Tuning an antibody Fv against a LuxR-type helix-turn-helix domain

The target is an HTH luxR-type domain-containing protein from an unclassified gammaproteobacterium, possibly just one domain of it. The site spans short helices and their adjoining loops, mixing polar groups with exposed hydrophobic side chains. All structures and binding effects here are computed estimates that still need testing in the lab.

Target: MNLSNLSPEEAQILRLLVQGYRTSEASKHLSLPFHVVAETARRLKVAFGVDDVSGLGSHPKVRALLEGK

Starting Fv: VH: EVQLEESGPELVRPGTSVKISCKASGYTFTDYGIGWVKQRPGHGFEWIGDIYPRHGLVTNNEKFRGKAILTADTSSSTAYMQLSSLTSEDSAVYFCARIEMYSSAMDYWGQGTSVTVSS VL: DIVLTQAAFSNPVTLGASASISCRSSKSLVTDTGDTPLYWYLQKPGQSPQLLIYQDNKRFSGAPDRFSGSGSGTDFTLRISRVEAEDVGVYYCAQGLEPPLTFGGGTKLEIK

Computed backbone of the complex, before any changes:
């Protein structure tokens, strides 16, 4: 996973996770298969080095990526 | 009425290929996935793979890599599974099932296609 | 691969009594966001499987309301209140957490 250049799909998933969506809710919102969202969430957690998904919203690089500079 | 209609039983020789169809009706084909599952006595159910026609996404069980190829034709609302290089281990009933995208539940199943590989 | 373990047979039950069928997973099935992709299917004799429960404890709209599911992430139970003759068959749990998606070995419900 490339943290400096997330795919549009990865960025959309990241945005919803930061907002507290469950995997099933994000899947419905984005019209993506459940396991695609679940695997992406897992990879994002690992890539940003957070202990759980709730920590993504406070990560400095996450905020920069979602603000779209 | 959601229905998945699979093609009929196959009696085939070792080393050949077979292509099973799964024709969907009663719903919007591209709003759901299609999963394929193998059932044999003594081995239970084995997941072969999924296809999501809207996205073109295919996810395969590594065990079936090179054995099964999943495709879909949105114009005919039909999913296909091709099995190649058939051996007696491929003799089974093969089900297609509709996958609810957001839960991954297999909510409606085809009637099953019996494949018998005999010399 | 995630292994789902089921006993091959339930304890025989009397018509109208309750039954429970267990499924144990080799790892927690709870996603990082709190979903639990665990499913229950019934295969009646000579028929295709039918969905009963999805996401641990949600009843499929086509399933009778006497079926319910519960679980703790690794240990899951399907409960059938007021067992009927048409409930005879093999019950399978399945997981959707990660590929390869896997099924339990199935538990045959017996009526005495």

Numbering is sequential along each chain. Binder residues carry VH or VL, and unprefixed residues are the target's. At the start, CDR-H2 and CDR-H3 cover the S31–P33 loop and nearby helical residues, while CDR-L1 meets R22–S24 and F34. Each variant is built on the best design so far, the incumbent, and compared with it.

1. The first variant is VH M101S + VL G96A + VL P99I. VH M101 lies along S31–P33 and shares a backbone hydrogen bond with F34, VL G96 grazes F34, and VL P99 has no stable contact. This binder is predicted to bind more strongly than the start and becomes the incumbent. The pose shifts: VH S101 hydrogen-bonds to the S31 backbone, VL A96 brushes F34 and H35, and VL I99 reaches H35 and E39. The new bond and added hydrophobic surface may together outweigh a lost salt bridge from VL D32 to K45.

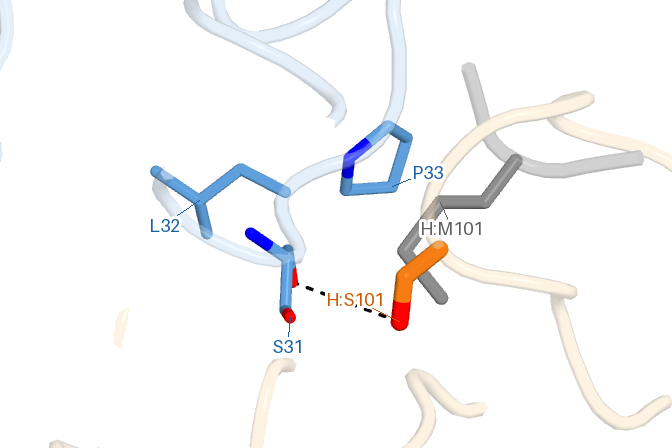
VH M101S beside target S31, L32 and P33, with the old side chain gray, the new one orange and target residues blue. In every panel, a dashed line is a polar contact in that particular model; the description keeps to bonds found in a majority of the models.

2. Next comes VL D35T + VL A96M. The aspartate hydrogen-bonds to S24, and the alanine skims F34 and H35. In the model the pair appears neutral, so the incumbent stays. VL T35 gives up the bond, but VL D32 now bonds to S24, which may compensate. The longer methionine gains no real packing.

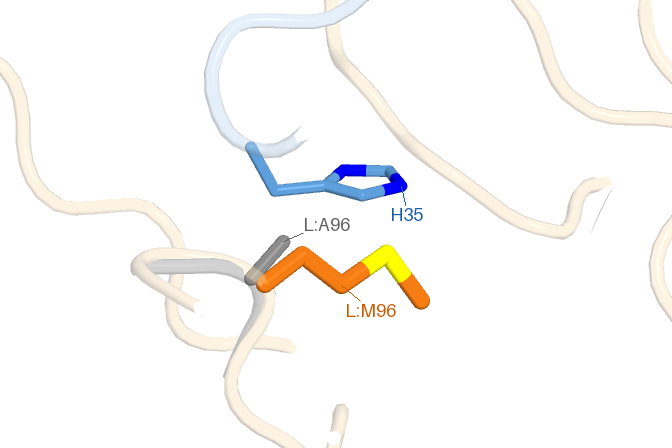
VL A96M near target H35.

3. In VH Y102L + VL T33Q, the tyrosine rests against S24, S27 and K28, while the threonine contacts R22 and hydrogen-bonds to S24. The change decreases predicted affinity and is dropped. No reliable pose emerges, so the new contacts are unknown. A long, flexible glutamine may fit poorly where a compact hydroxyl meets S24, but either substitution could be responsible.

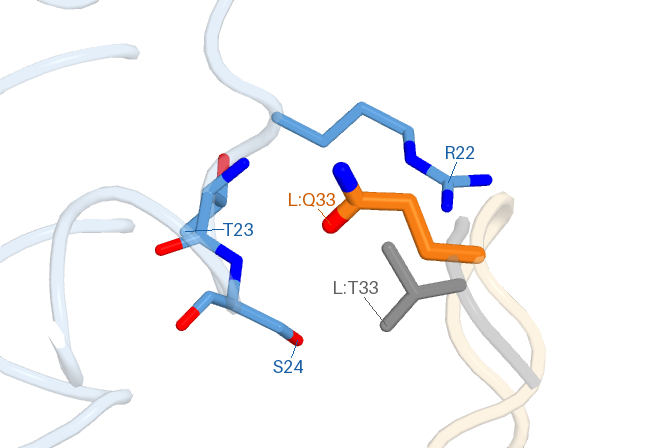
VL T33Q, laid onto the earlier design's pose, with target R22, T23 and S24.

4. VH S103T + VL P37L changes two residues with no stable target contact in the incumbent. The result is a far stronger predicted binder, and both substitutions carry forward. VL L37 settles against F34, while VH T103 stays off the target. Nearby, VL D32 gains hydrogen bonds to S24 and VL D35 forms a salt bridge with K28. Covering an exposed aromatic ring with leucine is the likeliest explanation, and removing proline may also let CDR-L1 adjust, though an indirect contribution from the threonine remains possible.

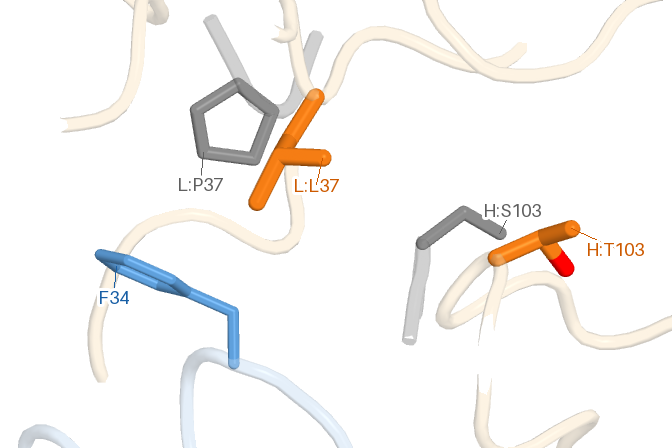
VL P37L and VH S103T with target F34.

5. VL L37I + VL L101F replaces the leucines lying against F34 and H35, respectively. This sharply weakens computed affinity and is discarded. VL I37 loses its hold on F34, while VL F101 still meets H35. Isoleucine branches closer to the backbone than leucine and may not reach the ring as well. The bulkier phenylalanine could also crowd its neighbors.

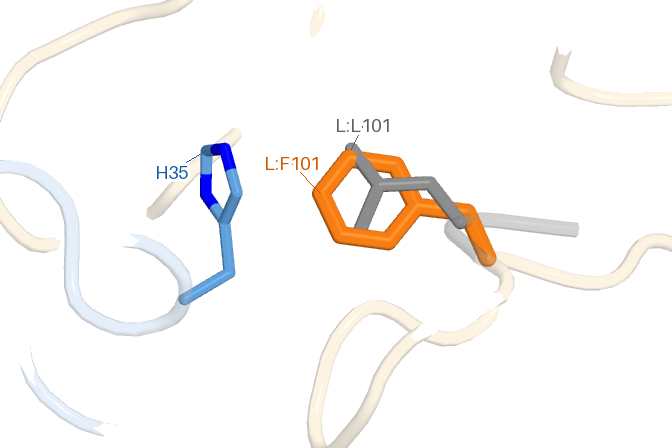
VL L101F beside target H35.

6. Now take VH Y52F + VL D32L + VL L37W. The tyrosine covers L32, P33 and V36, the aspartate hydrogen-bonds along R22–S24, and the leucine touches F34. This variant is expected to bind less tightly than the incumbent, which stays. VL W37 keeps F34, but VH F52 loses V36, VL L32 merely grazes R22, and the K28 salt bridge goes. Leucine's side chain cannot accept hydrogen bonds, so losing the polar network at T23 and S24 is a plausible cause.

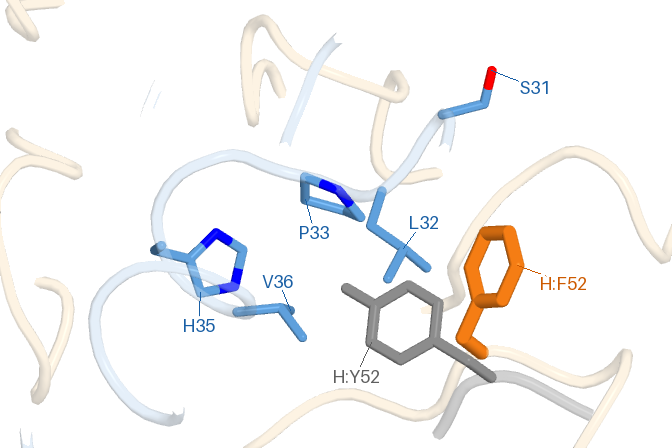
VH Y52F with target S31, L32, P33, H35 and V36.

7. VH S104R + VL L101N alters a serine lightly touching P33–H35 and the leucine against H35. This binder is predicted to bind much more weakly and is set aside. The model cannot place it with confidence. Arginine may be too large for the serine's space, and asparagine removes hydrophobic surface beside H35, but both explanations are guesses.

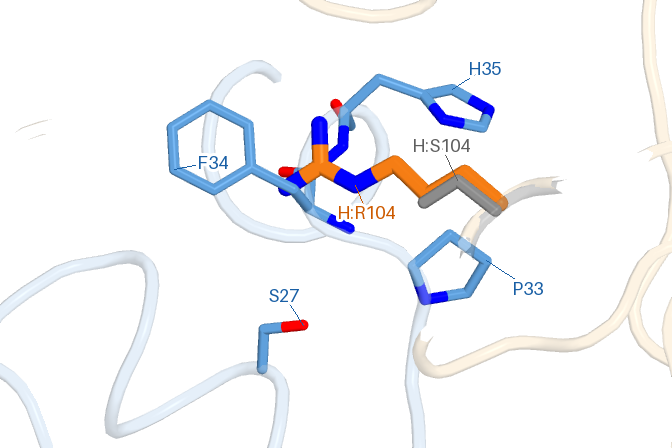
VH S104R, overlaid on the earlier design's pose, with target S27, P33, F34 and H35.

8. With VH Y102S + VL D35E, the outgoing tyrosine hydrogen-bonds to S31 and the aspartate pairs with K28. The pair appears to boost modelled binding, making this the new incumbent. VH S102 has no lasting contact, and VL E35 keeps the salt bridge. VH L57 gains contact with L32, and VH S101 with P33. Glutamate's extra reach may suit the lysine, or removing the ring may let VH sit closer; the two effects cannot be separated.

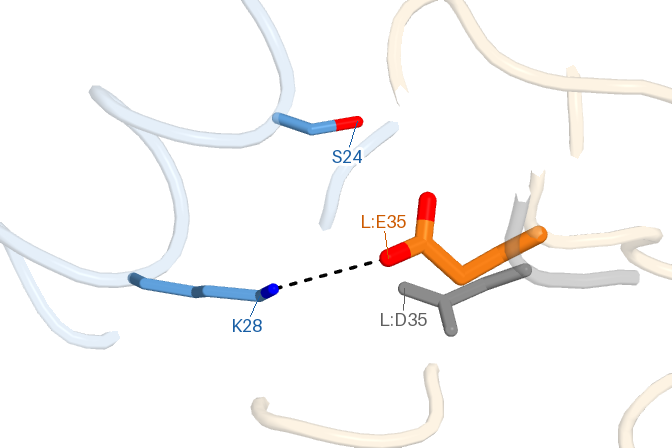
VL D35E with target S24 and K28.

9. VH P53A + VH A105S + VL D56A involves only residues without stable target contacts. The change does not appreciably alter predicted affinity and is not kept. The replacements also stay off the target, which probably explains the tie, although VH H55 picks up a hydrogen bond to the L30 backbone.

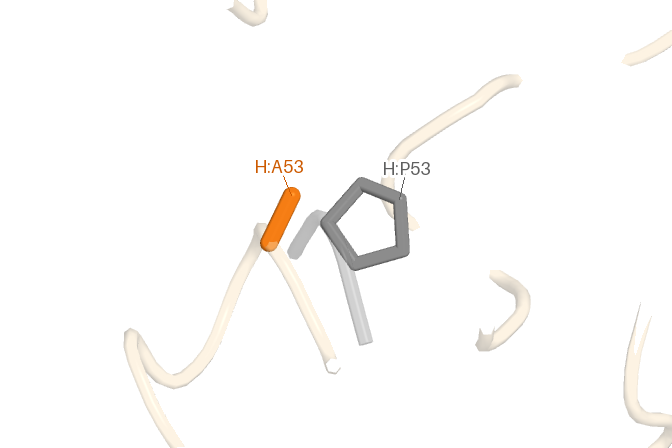
VH P53A, with no target residue close enough to draw.

10. VH S101H + VH S104L enlarges two serines. The first hydrogen-bonds to the S31 backbone and nestles against S31–P33, and the second skims P33–H35. The model makes this a weaker binder than the incumbent, so it is dropped. VH H101 bonds to the S31 and L32 backbones, and VL A96 gains a backbone bond to H35, while VH L104 presses against P33 and H35. However, VH D50 loses its bond to H35, VH Y52 loses V36 and VH H55 loses E9. Extra bulk in CDR-H3 may be displacing CDR-H2.

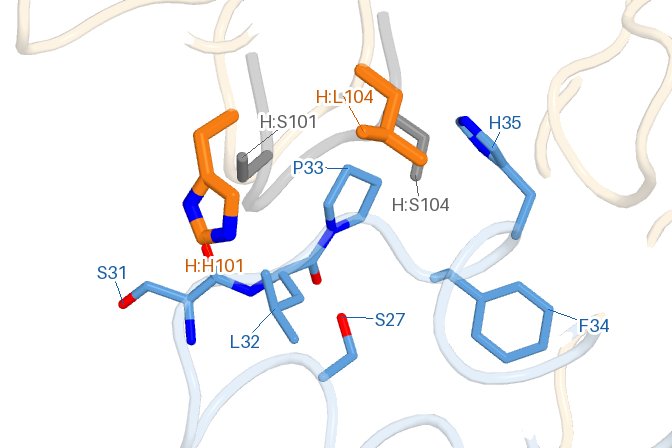
VH S101H and VH S104L with target S27 and S31–H35.

11. In VH L57S + VH I99L + VL L101Q, the original residues contact E9 and L32, graze P33, and lie against H35, respectively. Computed affinity falls steeply, and the incumbent holds. VH S57 hydrogen-bonds to E9 but loses L32, VH L99 has no stable contact, and VL Q101 hydrogen-bonds to H35. Such bonds must compete with water and may not repay the loss of leucine packing.

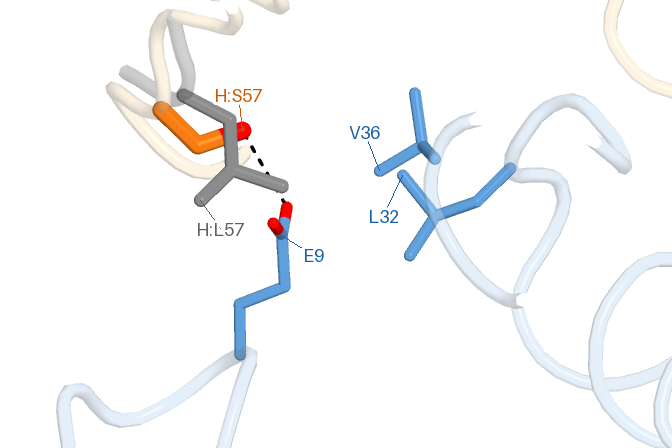
VH L57S with target E9, L32 and V36.

12. VH I99T + VH S101E + VL A96G swaps the serine bonded to the S31 backbone and two residues that lightly touch P33, F34 or H35. By prediction, this variant should bind less tightly, and it is not adopted. The light contacts persist. VH E101 still lies along S31–P33 but loses the hydrogen bond. A carboxylate cannot donate to a backbone carbonyl as serine can, which may account for the decline.

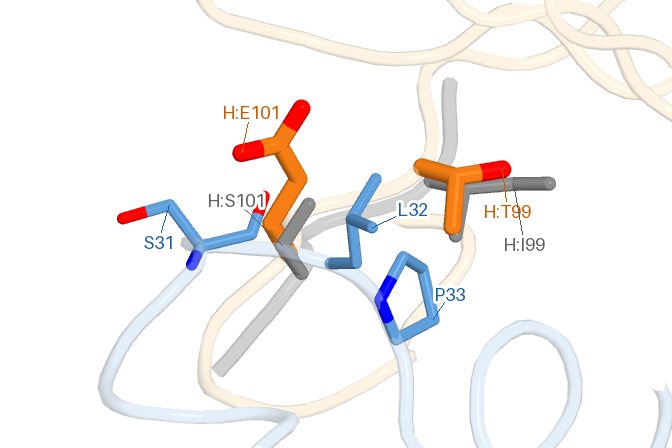
VH S101E and VH I99T with target S31, L32 and P33.

13. VH Y52R + VL L37E + VL L101T changes the tyrosine over L32, P33 and V36 and the leucines at F34 and H35. This binder is predicted to bind far more weakly and is discarded. VH R52 retains only P33, and VH S101 loses its bond to S31. VL E37 and VL T101 still touch their partners, but charged or polar groups now occupy largely nonpolar surroundings, probably at a cost in shedding water.

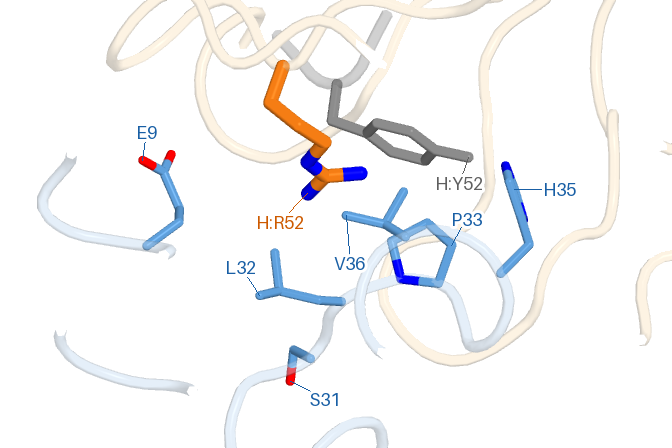
VH Y52R with target E9, S31, L32, P33, H35 and V36.

14. VH P53A + VL L97F pairs a proline away from the target with a leucine against F34. The modelled effect appears neutral, and the incumbent remains. VH A53 stays out of contact, and VL F97 keeps F34. Either hydrophobic side chain seems adequate on this side of the ring.

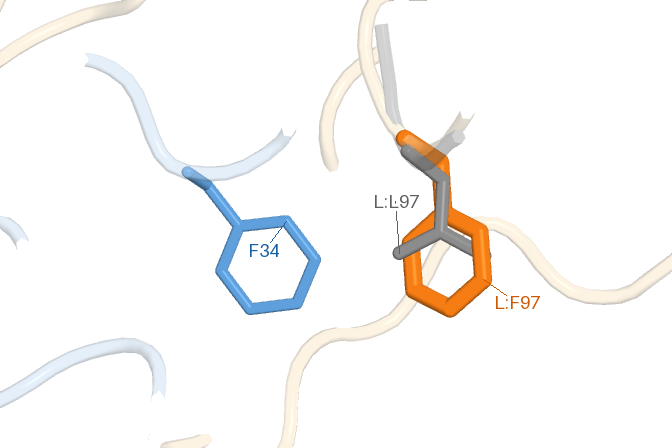
VL L97F beside target F34.

15. In VH L57G + VH S101R, the leucine spans E9 and L32, and the serine bonds to the S31 backbone while touching S31–P33. The change lowers predicted affinity and is dropped. VH G57 has no stable contact, and VH R101 keeps the bond but loses L32. Both positions thus leave L32, and that lost hydrophobic contact is a likely cost.

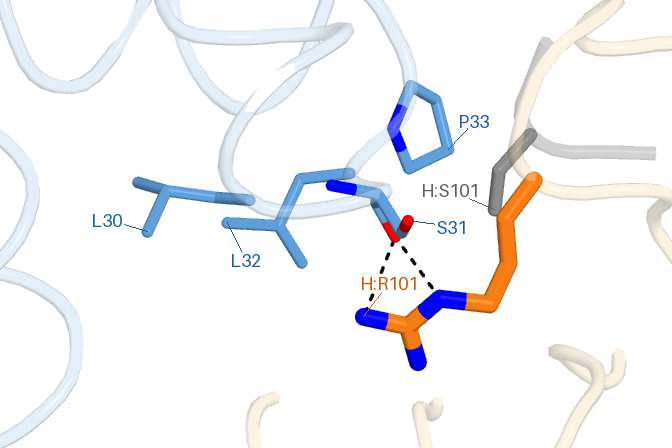
VH S101R with target L30, S31, L32 and P33.

16. VH S101E + VL T31D replaces the same serine and a threonine that hydrogen-bonds to S24 and touches F34. The prediction is a much weaker binder, so the incumbent stands. VH E101 again lacks the S31 bond. VL D31 keeps the threonine's contacts, but VL E35 loses its salt bridge to K28. Another acid beside VL D32 and VL E35 may strain the loop, and it also puts charge against F34.

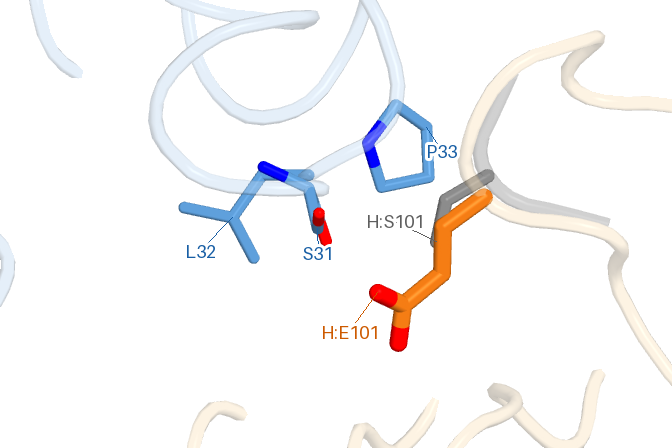
VH S101E with target S31, L32 and P33.

17. VH S104N + VL L97N changes the serine skimming P33–H35 and the leucine against F34. This weakens computed affinity and is not kept. VH N104 meets P33 and hydrogen-bonds to the F34 backbone, while VL N97 only brushes F34, H35 and A38. The new bond probably fails to offset poorer coverage of the aromatic ring.

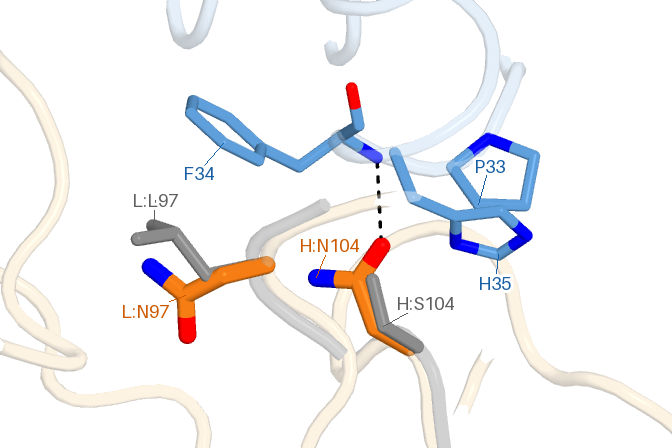
VH S104N and VL L97N with target P33, F34 and H35.

18. VL T36I + VL L97F combines a threonine lacking stable contact with that same leucine at F34. This variant is expected to bind about as well as the incumbent and does not replace it. VL I36 stays off the target and VL F97 again holds F34, so the interface changes little.

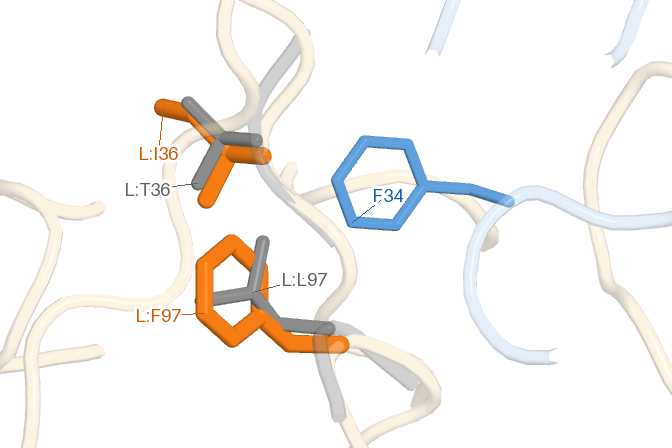
VL L97F and VL T36I with target F34.

The best design overall is variant 8, carrying VH M101S + Y102S + S103T and VL D35E + P37L + G96A + P99I. It is predicted to bind far better than the start, with moderate confidence in its modelled interface.

Final Fv: VH: EVQLEESGPELVRPGTSVKISCKASGYTFTDYGIGWVKQRPGHGFEWIGDIYPRHGLVTNNEKFRGKAILTADTSSSTAYMQLSSLTSEDSAVYFCARIESSTSAMDYWGQGTSVTVSS VL: DIVLTQAAFSNPVTLGASASISCRSSKSLVTDTGETLLYWYLQKPGQSPQLLIYQDNKRFSGAPDRFSGSGSGTDFTLRISRVEAEDVGVYYCAQALEIPLTFGGGTKLEIK

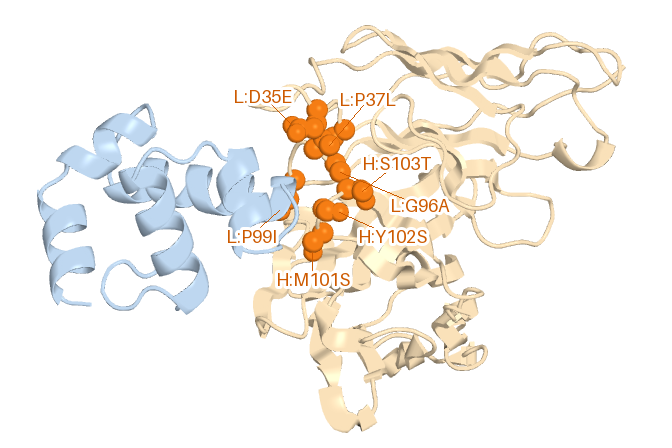
The final complex, with the target pale blue, the binder pale orange and side chains differing from the start as orange spheres.

So what does this target want? Every variant combines substitutions, so individual preferences are inferences. The predictions favor hydrophobic cover over L32–V36: leucine at VL 37 and leucine or phenylalanine at VL 97 for F34, VL I99 and VL L101 at H35, and VH Y52 and VH L57 around L32. Every variant replacing VL L101 fares far worse, though always alongside other changes.

Around that patch, the predictions favor well-placed polar groups: VL T31, VL D32 and VL T33 at R22–S24, an acid at VL 35 for K28, VH D50 at H35, and a small hydrogen-bond donor at VH 101 for the S31 backbone. They argue against enlarging the serines at VH 101 and VH 104, putting charge beside F34, stripping the polar groups from CDR-L1, or trading leucine packing for an extra hydrogen bond.